# Swaps in a minibinder against an SRPBCC domain-containing protein

The target is an SRPBCC domain-containing protein from Myxococcota.

Target sequence: MELRTEIEISAPPAAVWEVLTDFARYPEWNPFLVEVQGSPKVGGELRVAVSPPDSREYHLLATLVTYEPQRELRWRGKWGASFLLEGEHFFRLVAVDVDRTRVIHGEDFRGVLVRFLGRKLTLVARGFVFMNQALKRRVESGLRSSQGAASAAASP

Starting binder: NIAEEAEEIYRRILRALSLAASGNPGSNDEAFFFSVMFDSEDLEEIRRYLREDREEFLRLAREELAQ

All structures and binding outcomes here are computed predictions, not measurements.

## F to I at position 57

Binder F57, in helix 3, rests against target F83 and L84. Before ordering this swap, should we expect it to hurt binding?

No, it is predicted to help. I57 keeps only the F83 contact, so contacts alone do not explain the gain. This variant becomes the parent, the design on which further swaps are made.

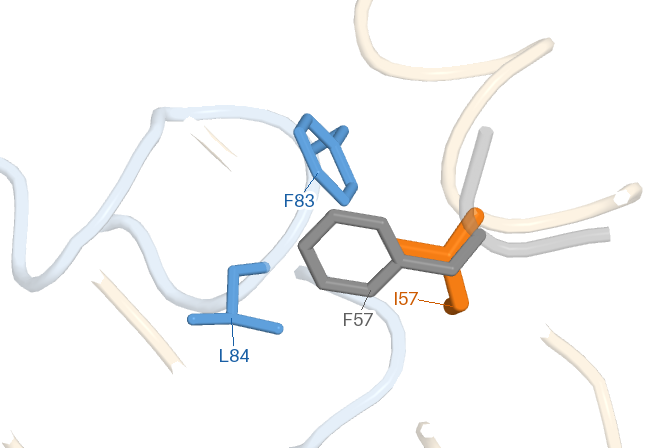
F to I at position 57 beside target F83 and L84, with the old side chain gray, the new orange and target residues blue. Only one of the repeated predictions is pictured each time, with dashes for its possible hydrogen bonds; the text counts only contacts that most of the models share.

## N to S at position 1

Binder N1 makes no lasting target contact. Should we expect the swap to leave binding intact, or change it?

Leave it intact, the prediction says. S1 finds no steady partner either, and the parent stays.

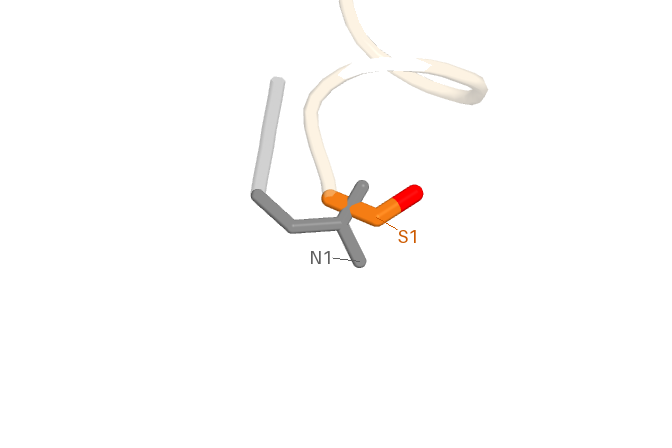
N to S at position 1, with no target residue close enough to draw.

## I to L at position 9, E to D at position 30

Binder I9, in helix 1, grazes target A81 and F83, while E30, in helix 2, has a marginal contact with target G80. Is this variant a weaker or stronger partner?

Stronger, as modelled, and it becomes the parent. L9 settles against target A81, and D30 meets target W79 and hydrogen-bonds to the G80 backbone. Binder R12 and G26 lose their hydrogen bonds to the target. The shorter acid may fit this target loop better, but neither swap can be credited alone.

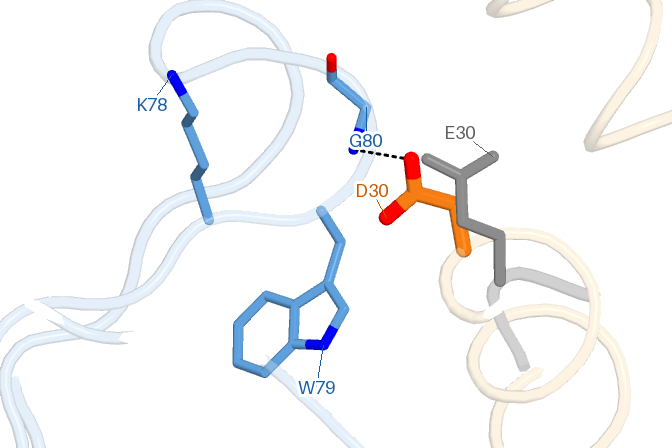
E to D at position 30, beside target K78, W79 and G80.

## F to Y at position 32, L to M at position 50

Binder F32, in helix 2, lies against target R56, E57 and Y58; L50, in helix 3, touches target L84. Is this variant predicted to bind more strongly?

No, it appears comparable, and the parent stays. Y32 keeps only target Y58, while M50 still reaches target L84. Similar side chains probably fill similar roles.

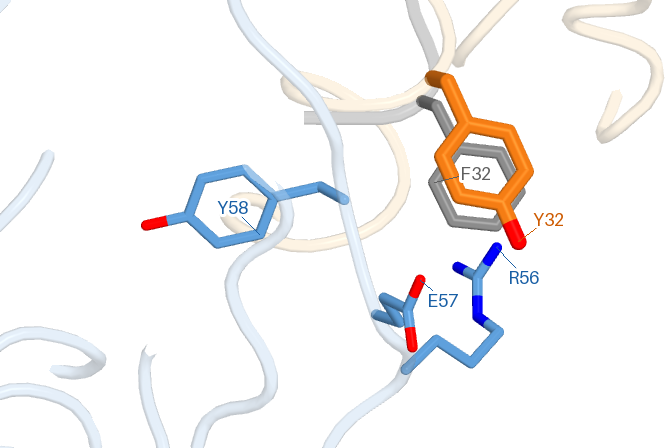
F to Y at position 32, beside target R56, E57 and Y58.

## R to K at position 47

Binder R47, in helix 3, has no stable target contact. How would you characterise this swap's effect?

Neutral: predicted binding is unaltered. K47 keeps the positive charge and likewise stays out of the interface. The swap is not kept.

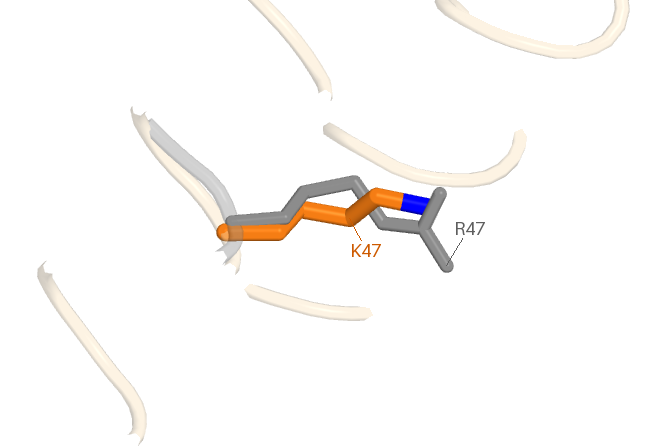
R to K at position 47, with no target residue near enough to show.

## D to E at position 30, A to I at position 61

Binder D30 touches target W79 and bonds to the G80 backbone; A61, in helix 3, meets target F83. True or false: this variant is predicted to bind less well than the parent?

True, and by a wide margin, so the parent stays. E30 keeps the bond but loses W79, and I61 still meets F83. Since earlier parents carried E30, crowding by the bulkier I61 is plausible, though not tested separately.

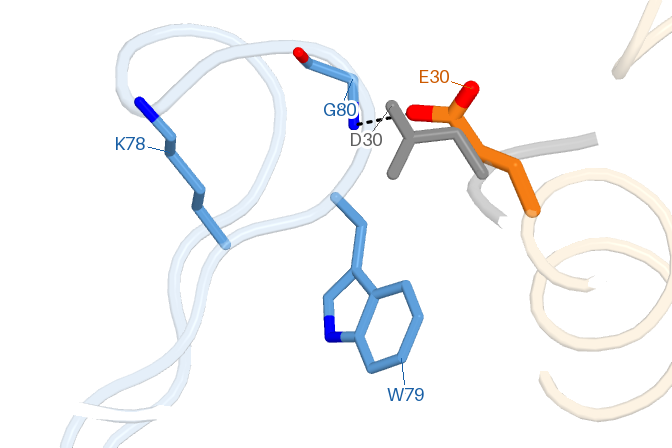
D to E at position 30, beside target K78, W79 and G80.

## F to L at positions 33 and 34

In binder helix 2, F33 contacts target Y58, W79 and L85, and F34 also touches W79. Before ordering this pair, should we expect it to hurt binding?

Yes, predicted binding suffers, and the pair is dropped. L33 reaches target Y58, L60 and W79, but L34 only brushes target L113, and binder D30 loses its contacts. Leucines probably cover the tryptophan less well than aromatic rings do.

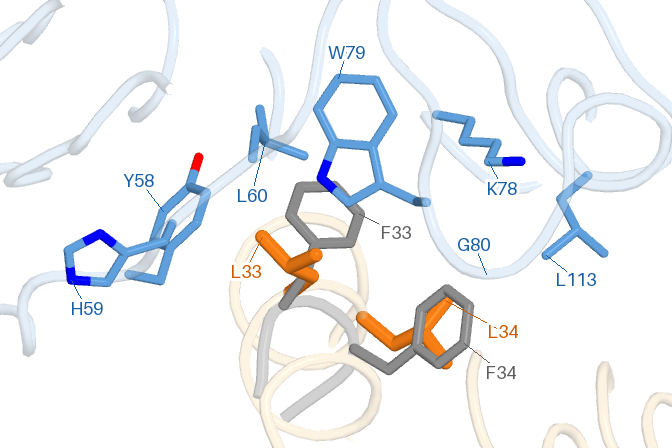
F to L at positions 33 and 34, with target residues including Y58, L60, W79 and L113.

## I to K at position 13, I to V at position 46

Binder I13, in helix 1, sits against target G80, F83 and L84; I46, in helix 3, meets target L113 and F116. Should we expect binding to hold or change?

It is predicted to change, much for the worse, so the parent stays. K13 loses F83, while V46 keeps both partners. A charge among nonpolar residues is a likely cost, though the smaller valine may contribute.

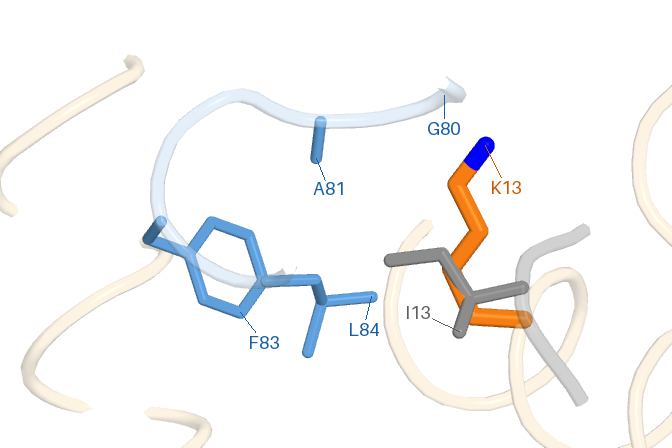
I to K at position 13, beside target G80, A81, F83 and L84.

## F to I at position 34, I to T at position 46

Binder F34 leans on target W79, and binder I46 on target L113 and F116. Does this pair make a weaker or stronger partner?

Weaker, by prediction, and it is set aside. I34 has no lasting contact, while T46 keeps both neighbours. Losing the ring, placing a hydroxyl on a greasy patch, or both could be responsible.

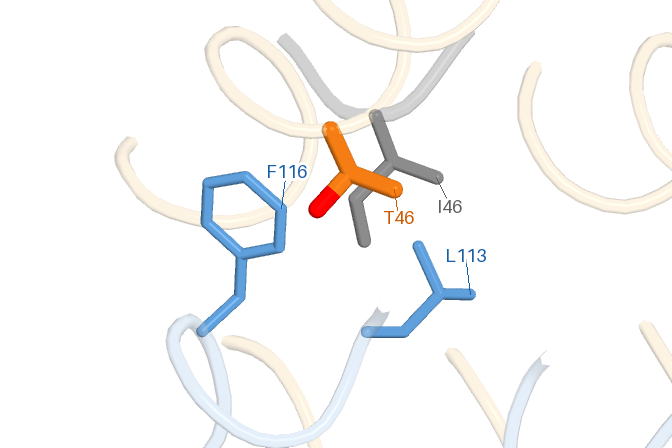
I to T at position 46, beside target L113 and F116.

## D to N at position 29

Binder D29, in helix 2, rests against target H59. Is the variant predicted to bind more strongly?

No, it looks comparable, and the parent stays. N29 only skims H59, suggesting that neither this contact nor the negative charge matters much.

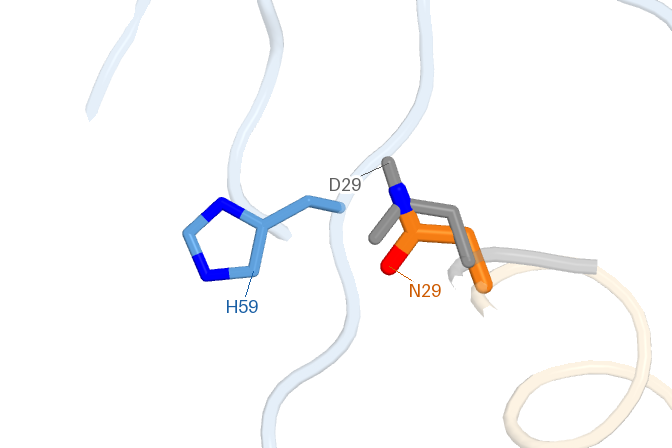
D to N at position 29, beside target H59.

## V to D at position 36

Binder V36, in helix 2, nestles against target R56 and Y58. What is this swap's effect?

Unfavourable: predicted binding suffers, and V36 stays. D36 trades those contacts for a hydrogen bond to target S55 and another, through its backbone, to target K120. These probably fail to repay the lost packing and the cost of partly burying a charge.

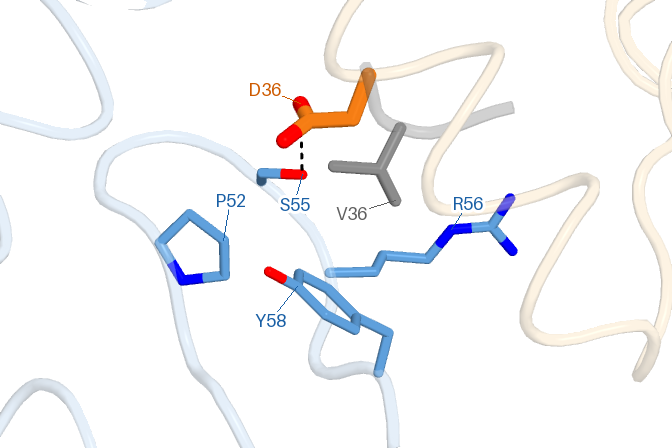
V to D at position 36, beside target P52, S55, R56 and Y58.

## F to Q at position 32, E to R at position 45

Binder F32 touches target R56, E57 and Y58; E45, in helix 3, touches target F116. True or false: this variant is expected to bind less well than the parent?

False; it is predicted to bind better and becomes the parent. Q32 keeps Y58 and hydrogen-bonds to the backbone and side chain of target H59. R45 keeps F116, and binder P25 now meets target R56. The amide may suit the target strand, but the charge reversal could also account for the gain.

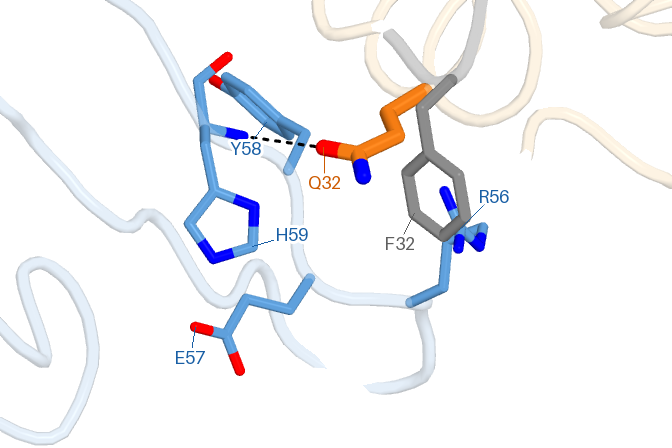
F to Q at position 32, beside target R56, E57, Y58 and H59.

## D to L at position 30, Y to Q at position 49

Binder D30 engages target W79 and G80; Y49, in helix 3, spans target V112, R115 and F116. Before this goes on the order sheet, is it likely to hurt binding?

Yes, modelled binding suffers, so the parent stays. L30 touches both partners but loses the hydrogen bond to G80, and Q49 reaches only F116. Either loss could explain the decline.

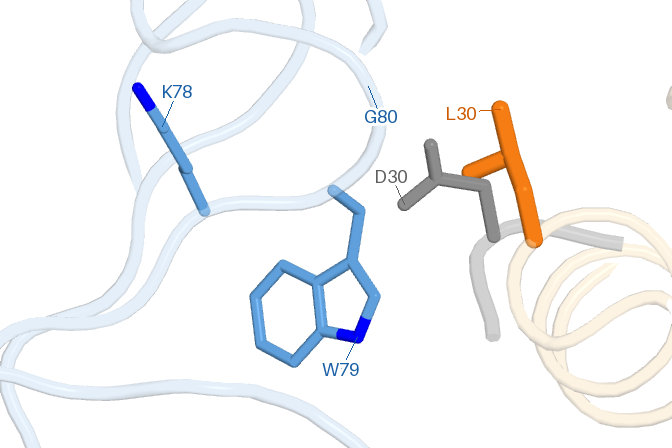
D to L at position 30, beside target K78, W79 and G80.

## M to S at position 37, F to W at position 38

Binder M37, ending helix 2, contacts target K120, L121 and V124; F38, in the following loop, contacts target F116 and L117. Should we expect binding to stay intact or change?

The prediction is a change for the worse, and neither swap is kept. S37 retains only K120, with a hydrogen bond. W38 adds target L113 and a bond to the F116 backbone. Lost methionine packing may outweigh these additions, or the larger ring may fit awkwardly.

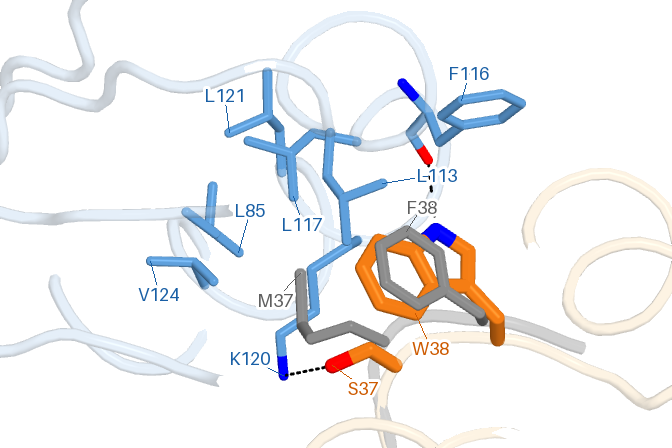
M to S at position 37 and F to W at position 38, with target residues including F116, L117, K120, L121 and V124.

## Q to V at position 32, Y to F at position 49

Binder Q32 touches target Y58 and bonds to H59; binder Y49 covers target V112, R115 and F116. Is this variant a weaker or stronger partner?

Neither, as computed, so the parent stays. V32 lies against target R56 and Y58, and F49 keeps the tyrosine's partners. The hydroxyl seems dispensable, and packing may offset the lost H59 bonds.

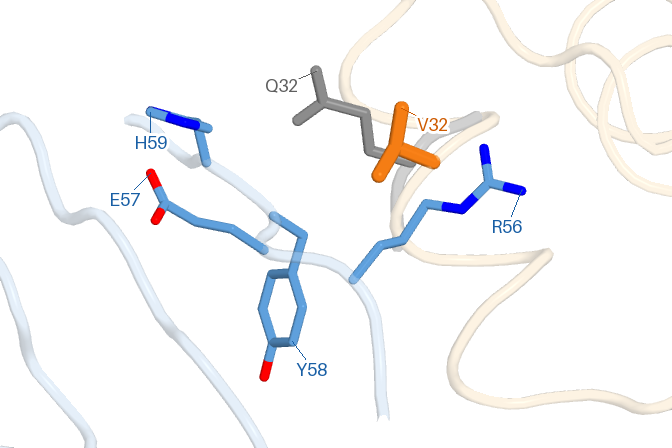
Q to V at position 32, beside target R56, E57, Y58 and H59.

## F to R at position 34

Binder F34 sits against target W79. Is the variant predicted to bind more strongly?

No, far more weakly, and F34 stays. The binder shifts on the target, and R34 ends up near target R56. Lost aromatic packing and repulsion between positive charges are the likely causes.

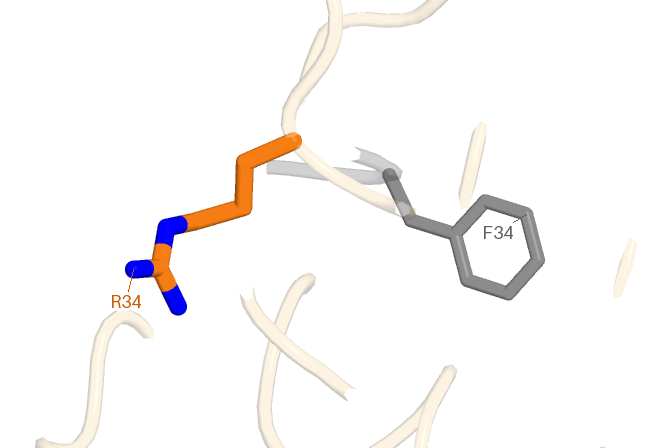
F to R at position 34, with the old binder laid onto the new pose and no target residue close enough to draw.

## F to G at position 38

Binder F38 rests on target F116 and L117. How would you describe this swap's effect?

Unfavourable: computed binding weakens, and F38 stays. G38 merely grazes target K120, and binder F34 and M37 lose contacts too. Glycine removes the ring and probably loosens the loop.

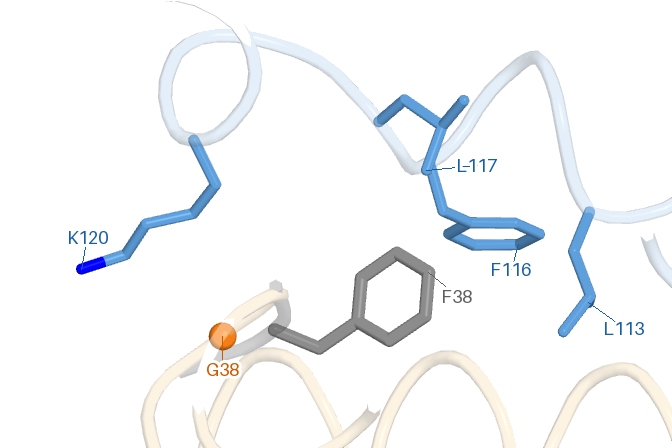
F to G at position 38, beside target L113, F116, L117 and K120.

## P to G at position 25

Binder P25, in the loop before helix 2, touches target R56. True or false: this variant is predicted to bind less well than the parent?

False; predicted binding is about equal, and the parent stays. G25 loses the contact, which suggests it contributes little.

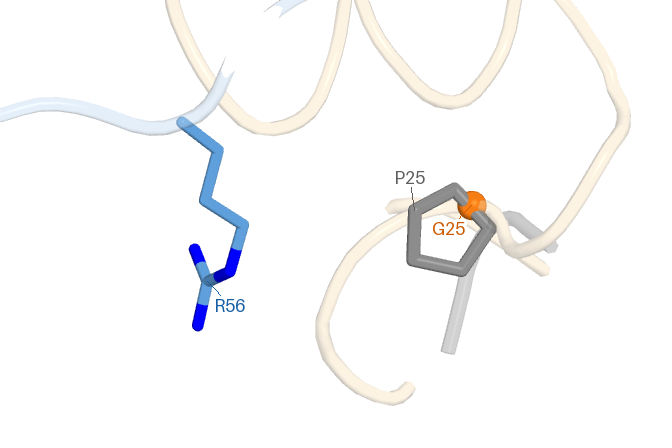
P to G at position 25, beside target R56.

## What this target wants from a binder

The best design overall: NIAEEAEELYRRILRALSLAASGNPGSNDDAQFFSVMFDSEDLERIRRYLREDREEILRLAREELAQ

It carries I to L at position 9, E to D at 30, F to Q at 32, E to R at 45 and F to I at 57. It is predicted to bind far better than the start, with a confidently modelled interface.

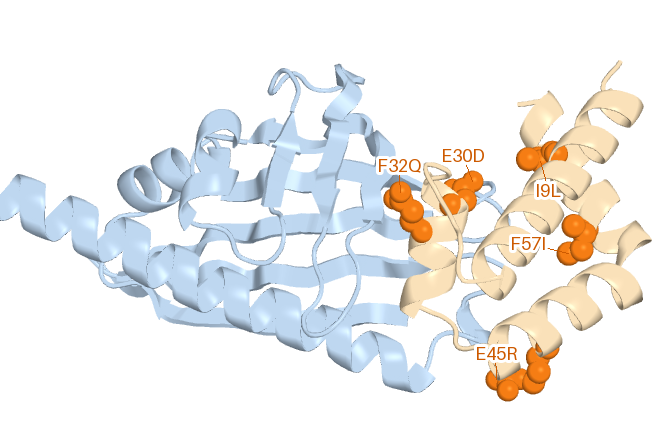
The final complex, with the target pale blue, the binder pale orange and side chains that differ from the start as orange spheres.

The predictions favour a largely hydrophobic face. Binder F33 and F34 supply rings around target W79, and nonpolar V36 meets target R56 and Y58. Binder M37, F38, I46 and an aromatic residue at 49 cover the target from V112 to V124. Binder L9, I13, I57, L60 and a small A61 surround the target loop from G80 to L84.

Polar residues appear to fit where they bond to target backbone: binder D30 to G80, Q32 to H59, and the untested E64 to S82 and F83. Binder position 32 nevertheless tolerates alternatives, as do 1, 25, 29 and 47.

The predictions argue against arginine at binder position 34, aspartate at 36 and glycine at 38. Less certainly, because the swaps come in pairs, they also disfavour charge at 13, bulk at 61, replacing D30, and small or polar substitutes at 37, 46 and 49.